Reshaping a minibinder against a GFA family protein

The binder covers a largely nonpolar patch of strands and neighboring loops on its target, a GFA family protein from Pseudomonadota. Every structure and binding effect described here is a computational prediction, not a measurement.

Target sequence: MFMNAKYSGRCLCGEISYSVDIEPVFTGNCHCKNCQRSSGGAFIPAMLFPEKNVVVSGAVKYYESQADSGNIHKRGFCPNCGSQLFARFGHMPGVLGIKAGTLDDASNYVPTMDFHVGSAAPWDFMNPELPSDSDDAQPFAPADRLQRASPAFAVG

Starting binder, 71 residues: GFSLPMEKVLRILREGKAKRVTLKVHLIESEGKEYMYVTVIDEDKGRSGFLAPENEEEYERLRRAVEKLLQ

Predicted structure:
């Protein structure tokens, strides 16, 4: 390791590795069912970066699926060991998501928000001080629990 | 996804009487096109949101809104 990157990580077997020298444009934990199923865990901790700033070594394989919105979601994994490392989003061209569980130093991940918390498993214990997509559920906006950000009200 | 609808973000800021809001505008090139994504930070409440348009119409709305603020 000749130079210290701001962030670096690898898959379980080490055949895929990455580094990036800038801060992410956004960070957050996704608790949706697709993230639960694809990871086998409670949520996916993700850092979003401009793709061209991320240096990747090794042969990443992608699994495509269609989100409920109709957007194509590509999940990048190591075909040798199965580790999930990356996400590409059809509605965010040029952005690469990095799954923080693959970081060499896990303390470098600082989430800013929990998303899709209504889908969370009952054993998924979250930091209550972290904002969530249900934070505007005060008396003033109780109806927003109707998932109105999905097909009828999505900015898109 | 990791983004919130723009109308929801604006409503939360207005209803919370936000006074210190930071917009981080990210210009990201992909396949010869430039895309705009915005991180919105409510400095007083210490919370943020990410605006990523899901289609061309939303890209144009976001772009026009940001350009209007820069005037």
């Amino acid at each position: 390791m000749f130079m210290n990157a701001k962030y670096s990580g690898r898959c379980l077997c080490g055949e895929i590795s990455y580094s990036v020298d800038i801060e992410p444009v956004f960070t957050g934990n996704c608790h949706c069912k697709n993230c639960q199923r694809s990871s086998g865990g409670a949520f996916i901790p993700a850092m979003l970066f401009p793709e061209k700033n991320v240096v990747v070594s090794g042969a990443v394989k992608y699994y495509e699926s269609q989100a409920d919105s109709g957007n194509i979601h590509k999940r990048g994994f190591c075909p040798n060991c199965g580790s999930q490392l990356f996400a590409r989003f059809g509605h965010m061209p040029g952005v690469l998501g990095i799954k923080a569980g693959t970081l060499d130093d896990a303390s470098n991940y600082v989430p800013t928000m929990d998303f899709h918390v209504g889908s969370a498993a009952p054993w998924d214990f979250m930091n209550p001080e972290l904002p969530s997509d249900s934070d505007d559920a005060q008396p003033f906006a109780p109806a927003d629990r109707l998932q109105r950000a999905s097909p009828a009200f999505a900015v898109g | 996804g990791f983004s919130l609808p723009m109308e929801k973000v604006l409503r939360i800021l207005r209803e919370g009487k936000a006074k210190r809001v930071t917009l981080k505008v990210h210009l990201i090139e992909s396949e010869g096109k430039e895309y705009m994504y915005v991180t919105v930070i409510d400095e007083d409440k210490g919370r943020s949101g990410f605006l990523a348009p899901e289609n061309e119409e939303e890209y144009e709305r976001l772009r026009r809104a940001v350009e209007k603020l820069l005037q």

Initially, binder Phe2 nestles among target Gly28, Cys30, Ala46, Leu48, Phe89 and Phe115, while three binder strands lie across target Val25 and the stretch from His91 to Val95. Each step mutates the incumbent, the best binder so far, and is judged against it.

Q: Does F50N/Y59D weaken predicted binding?

A: Yes, it does, and no reliable pose emerges. Phe50, on the binder's third strand, rests against target Val25, Phe26, Leu48 and Met92, a greasy surface that probably suits polar asparagine poorly. Binder Tyr59 has no steady target contact, but changing it could disturb its helix.

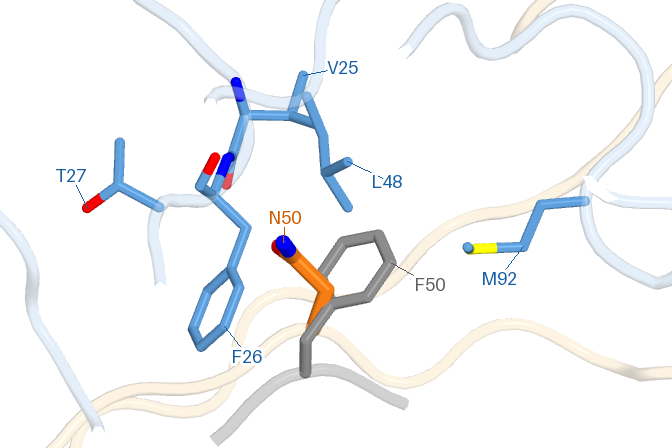
F50N laid onto the earlier pose, with the old side chain gray, the new one orange, and target Val25, Phe26, Leu48 and Met92 blue. In every panel, a dashed line is a polar contact in that particular model; the discussion ignores those that don't recur across predictions.

Q: Is A52R an upgrade?

A: Yes, a large predicted upgrade, and it becomes the incumbent. Ala52, on the third strand, rests on target Met92; the longer arginine donates a hydrogen bond to the target's His91 backbone. The pose shifts, so the benefit may be spread out: binder Arg11 pairs with target Asp135, Ile12 meets target Pro131, and Arg47 bonds to the target's Glu129 backbone, while Glu54 leaves target His91.

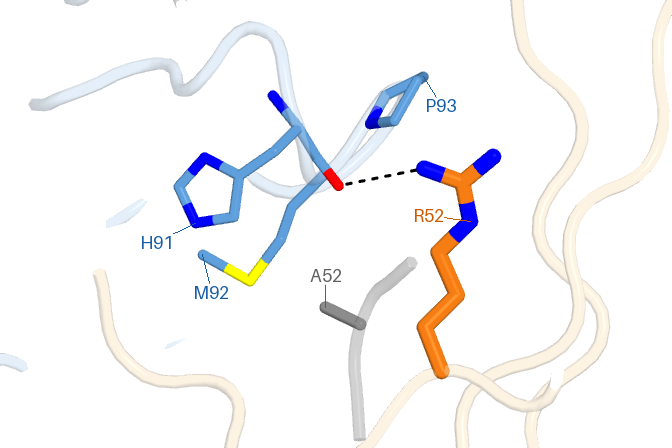
A52R beside target His91, Met92 and Pro93.

Q: Is binding impaired by F50L?

A: Yes, severely, in the prediction. Leucine keeps target Phe26 and Met92 but loses Val25 and Leu48. The binder shifts, and its Arg11 salt bridge is among the contacts lost. Being hydrophobic is apparently not enough to replace the ring's breadth.

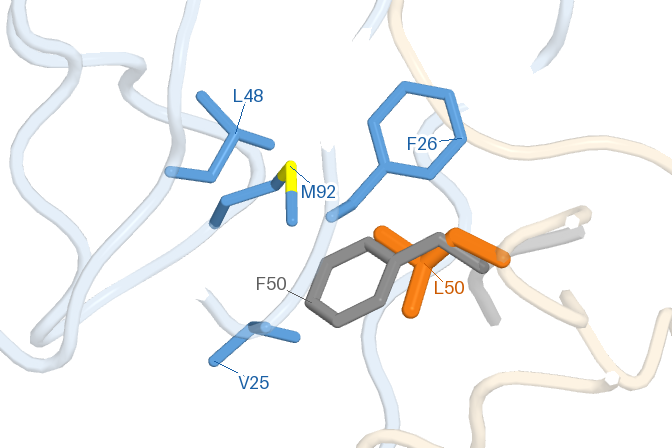
F50L among target Val25, Phe26, Leu48 and Met92.

Q: Determine whether binding rises after I12L.

A: No, predicted binding falls steeply. Ile12, in the binder's first helix, lies against target Met113 and Pro131; with leucine, the complex has no dependable pose. Branching may matter, but the contacts do not explain so large an effect.

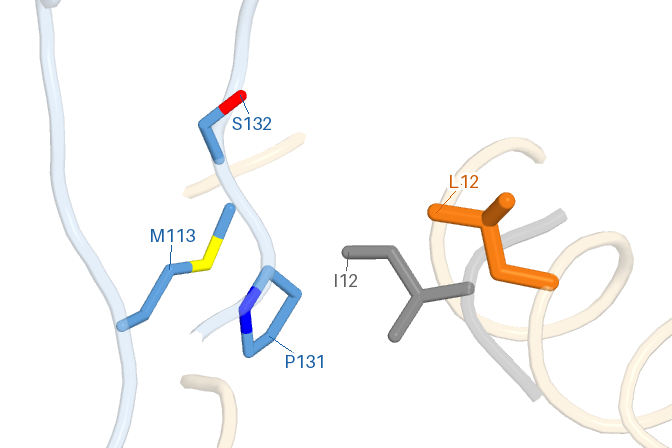
I12L laid onto the earlier pose near target Met113 and Pro131.

Q: What happens to binding of the target when the binder carries K8R/S30K/F50H?

A: Predicted binding deteriorates badly, and the binder cannot be placed with confidence. In the incumbent, Lys8 bonds to the target's Asp133 backbone and Ser30 touches target Pro93. Histidine keeps a ring at position 50, but a smaller, more polar one, making it a plausible though unproven culprit.

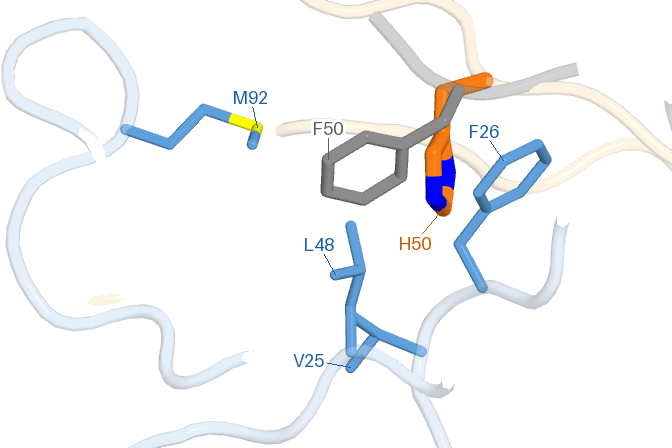
F50H laid onto the earlier pose near target Val25, Phe26, Leu48 and Met92.

Q: Does R11K/F50L weaken binding?

A: Yes, greatly, by prediction, leaving the pose uncertain. Lysine retains the charge that binder Arg11 offers target Asp135, though with less reach. F50L is already damaging alone, so little can be concluded about lysine.

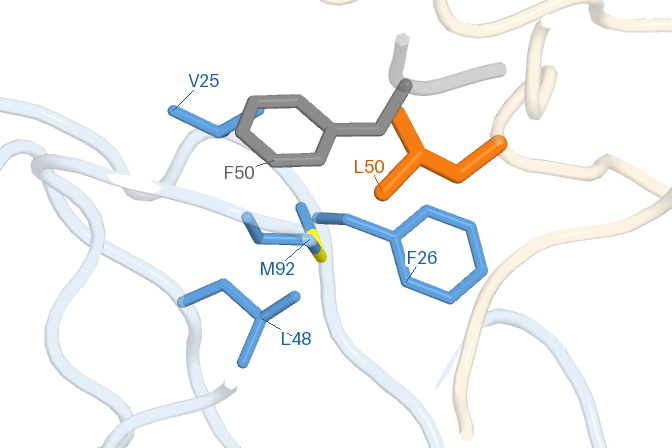
F50L with target Val25, Phe26, Leu48 and Met92.

Q: Is G1S/T39N/F50N an upgrade?

A: No, a major predicted downgrade, without a trustworthy pose. Binder Gly1 only grazes the target, whereas Thr39, on the second strand, bonds to the target's Val25 backbone. Asparagine may disturb that bond, and it again replaces the nonpolar ring at position 50.

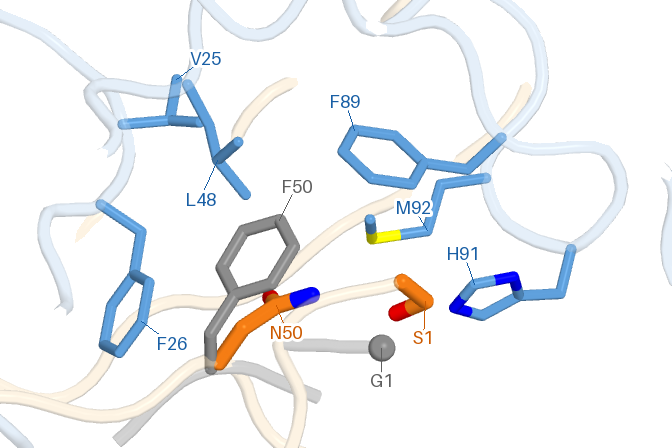
F50N and G1S laid onto the earlier pose near target Phe26, Phe89, His91 and Met92.

Q: Is binding impaired by I12F/Y37D/R47P?

A: Yes, the computed impairment is large, and the pose moves. Binder Phe12 keeps the isoleucine's contacts and adds target Ser132. However, Tyr37 covers target Met92 and Val95 and bonds to the Pro93 backbone, whereas aspartate merely brushes Val95. Binder Pro47 trades target Glu129 and Pro131 for Phe26 and Thr112, and may distort its own strand.

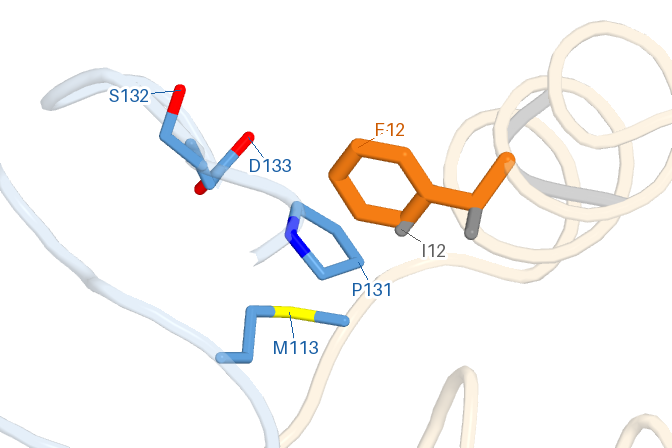
I12F beside target Met113, Pro131 and Ser132, with the old binder laid onto the new pose.

Q: Determine whether binding rises after L4F/S30A.

A: No, it is predicted to fall sharply, and no convincing pose remains. Leu4, in the binder's opening loop, fits against target Met113, Phe115 and Asp133, where a ring may be too bulky. Binder Ser30 also loses its hydroxyl beside target Pro93, so the cause is unresolved.

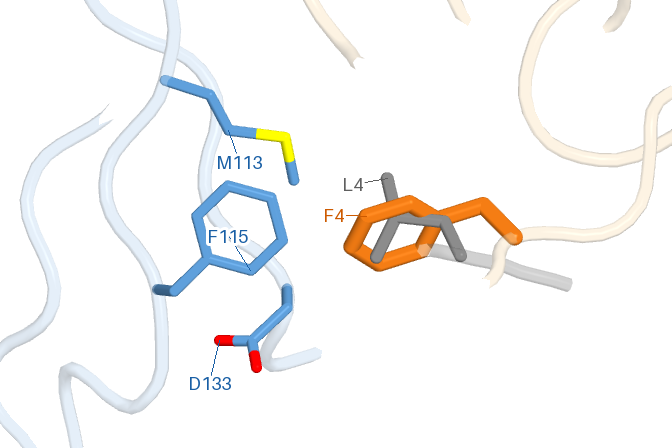
L4F laid onto the earlier pose near target Met113, Phe115 and Asp133.

Q: What happens to binding when the binder carries Y37M/F50W/R52I?

A: Modelled binding deteriorates greatly. Binder Met37 and Ile52 lack their predecessors' hydrogen bonds to the target backbone, and Trp50 loses target Val25. As the pose shifts, binder Phe2 leaves target Phe26, Gly28 and Ala46. Greasy side chains seem not to substitute for well-placed donors.

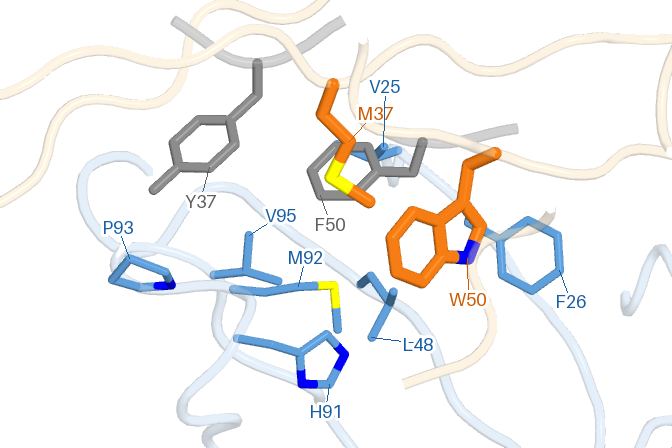
F50W and Y37M among target Val25, Phe26, Leu48, Met92 and Pro93.

Q: Does L4I/I12L/I28F weaken binding?

A: Yes, the predicted loss is large, with no settled pose. Isoleucine changes the branching at binder position 4, and a ring may crowd target Pro50 and Gly94, where binder Ile28 sits. I12L, harmful alone, could account for the result.

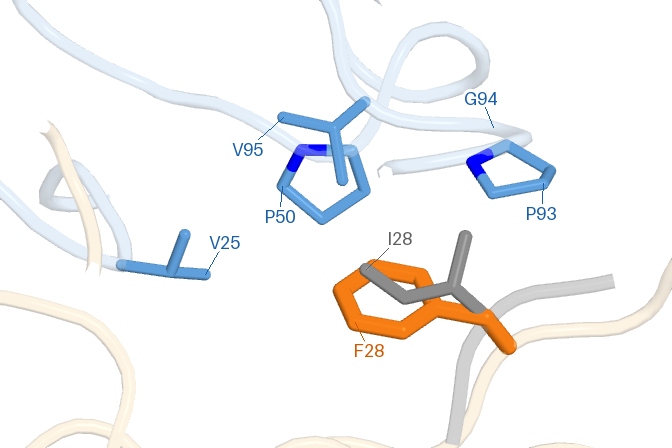
I28F laid onto the earlier pose near target Pro50 and Gly94.

Q: Is E29D/Y35W/T39F an upgrade?

A: No, a steep predicted downgrade that leaves the placement in doubt. The mutations shorten binder Glu29, which pairs with target Lys52, enlarge Tyr35 against target Pro93, and remove Thr39's hydroxyl beside target Val25. Any of these could be responsible.

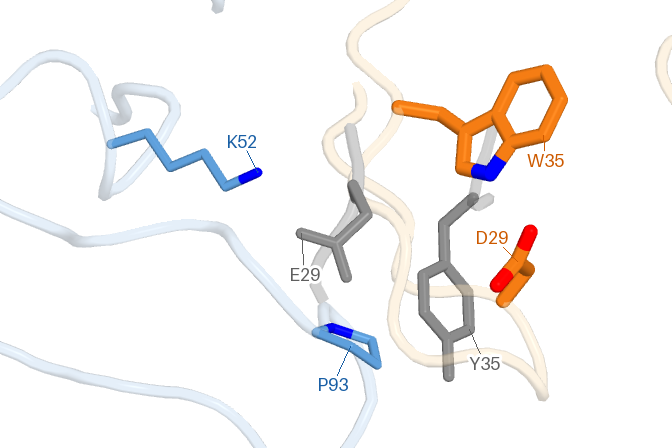
Y35W and E29D laid onto the earlier pose near target Lys52 and Pro93.

Q: Is binding impaired by G1Q/R47M/G49L?

A: Not at all; predicted binding is enhanced, and this becomes the incumbent. Binder Gln1 hydrogen-bonds to target Ser69, which glycine does not reach. On the third strand, Met47 keeps target Pro131 but gives up the Glu129 bond, and Leu49 covers target Met113 as binder Leu4 leaves it. Binder Lys8 now forms a salt bridge with target Asp133. Added nonpolar coverage may help, though no mutation can be credited alone.

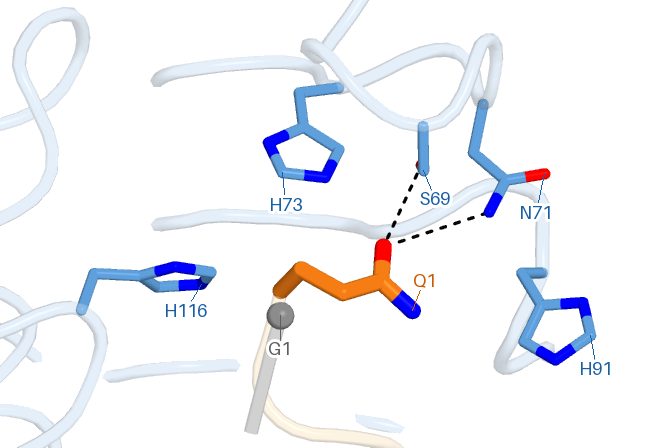
G1Q near target Ser69, His91 and His116.

Q: Determine whether binding rises after S3F/S30Q/R52F.

A: No, computed binding falls a long way. In a shifted pose, binder Phe3 presses on target His91 and Met92, which serine only skims, and Gln30 moves from target Pro93 to Gly94. Binder Phe52 meets target Ala141 but cannot supply arginine's bond to His91, a likely cost.

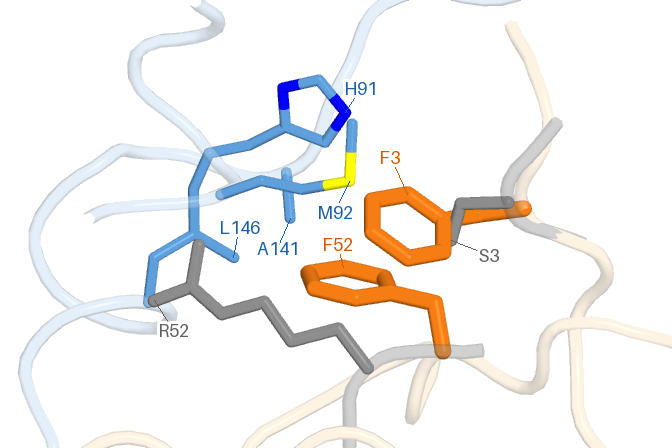
R52F and S3F near target His91, Met92 and Ala141, with the old binder laid onto the new pose.

Q: What happens to binding when the binder carries E15Q/M47A/F50R?

A: Binding is expected to deteriorate severely, and no credible pose is found. Binder Glu15 has no steady contact to lose. Alanine shortens position 47 beside target Pro131, and Arg50 brings a charge to the nonpolar patch, probably the greater liability.

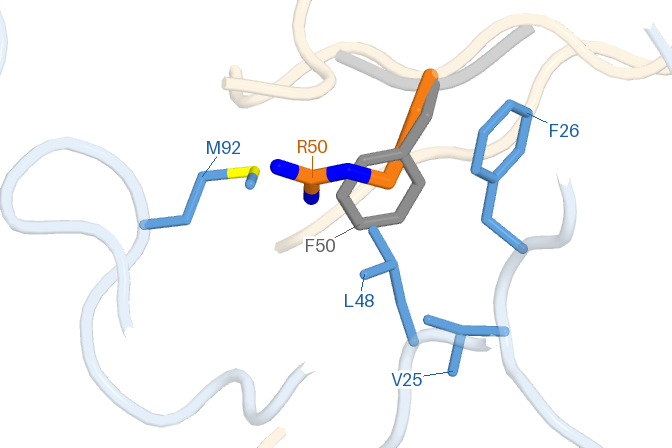
F50R laid onto the earlier pose near target Val25, Phe26, Leu48 and Met92.

Q: Does S30D/P53L weaken binding?

A: No, it strengthens predicted binding, and both mutations join the incumbent. Asp30, on the binder's first strand, keeps serine's contact with target Pro93 and adds Gly94. Binder position 53 has no steady contact before or after. Replacing proline might relax the third strand, but the contacts explain little.

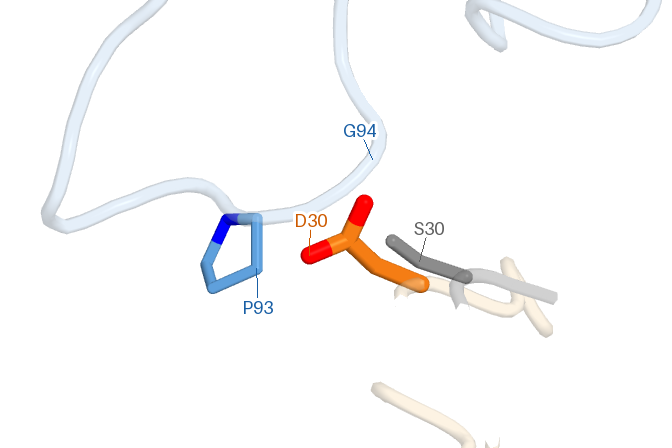
S30D beside target Pro93 and Gly94.

Q: Is Y37N/S48A an upgrade?

A: No, a large predicted downgrade, with an unreliable pose. Asparagine is probably too short to match binder Tyr37's packing and its bond to target Pro93. Binder Ser48 also loses its hydroxyl beside target Phe26 and Thr112.

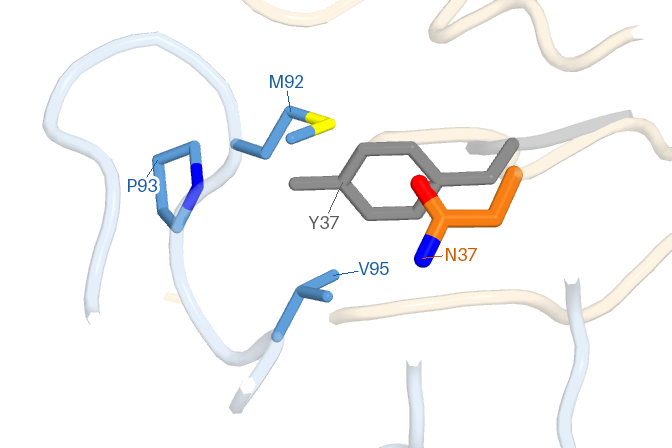
Y37N laid onto the earlier pose near target Met92, Pro93 and Val95.

Q: Is binding impaired by E29Q/Y37N/R52H?

A: Yes, heavily, according to the prediction, which yields no firm pose. Binder Gln29 lacks the charge to pair with target Lys52, while the shorter Asn37 and His52 may both miss the target backbone. Their separate costs are unknown.

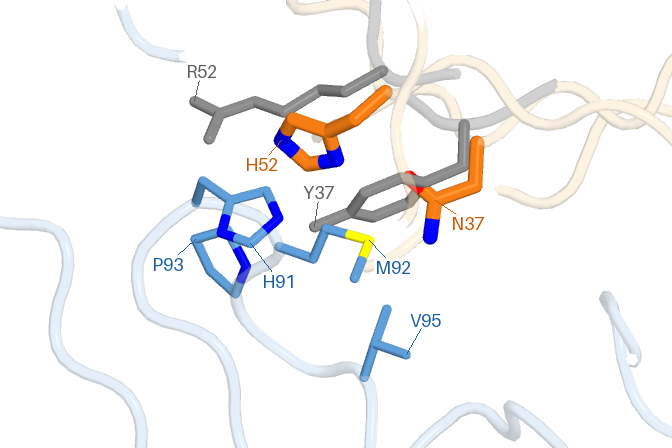
Y37N and R52H laid onto the earlier pose near target His91, Met92, Pro93 and Val95.

The best design carries G1Q/S30D/R47M/G49L/A52R/P53L. It is predicted to bind far better than the start, with a confidently modelled interface.

Final binder: QFSLPMEKVLRILREGKAKRVTLKVHLIEDEGKEYMYVTVIDEDKGMSLFLRLENEEEYERLRRAVEKLLQ

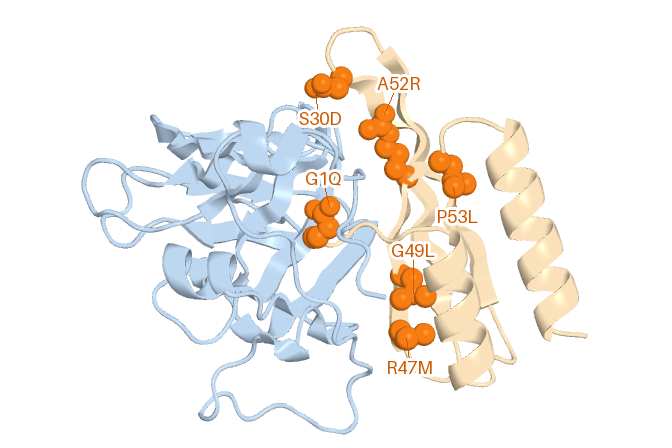
The final complex, with the target pale blue, the binder pale orange, and side chains that differ from the start as orange spheres.

The predictions favor a nonpolar center built on two binder phenylalanines: Phe50 across target Val25, Phe26, Leu48 and Met92, and Phe2, never mutated, beside target Phe89 and Phe115. They also favor hydrogen bonds to the target backbone, from Arg52 to His91, Tyr37 to Pro93 and Thr39 to Val25. Of these, only Arg52 is supported by a single mutation.

At the edges, the favored binder sets Met47 and Leu49 against target Met113, Gln1 against target His91 and His116, and Asp30 against target Pro93 and Gly94. Complementary charges pair binder Lys8 with target Asp133 and Asp135, and binder Glu29 with target Lys52.

The predictions argue against leucine at binder positions 12 and 50. On weaker evidence from combined mutations, they also discourage polar, charged or oversized residues at 50, and replacements at 37 or 52 that cannot bond to the target backbone.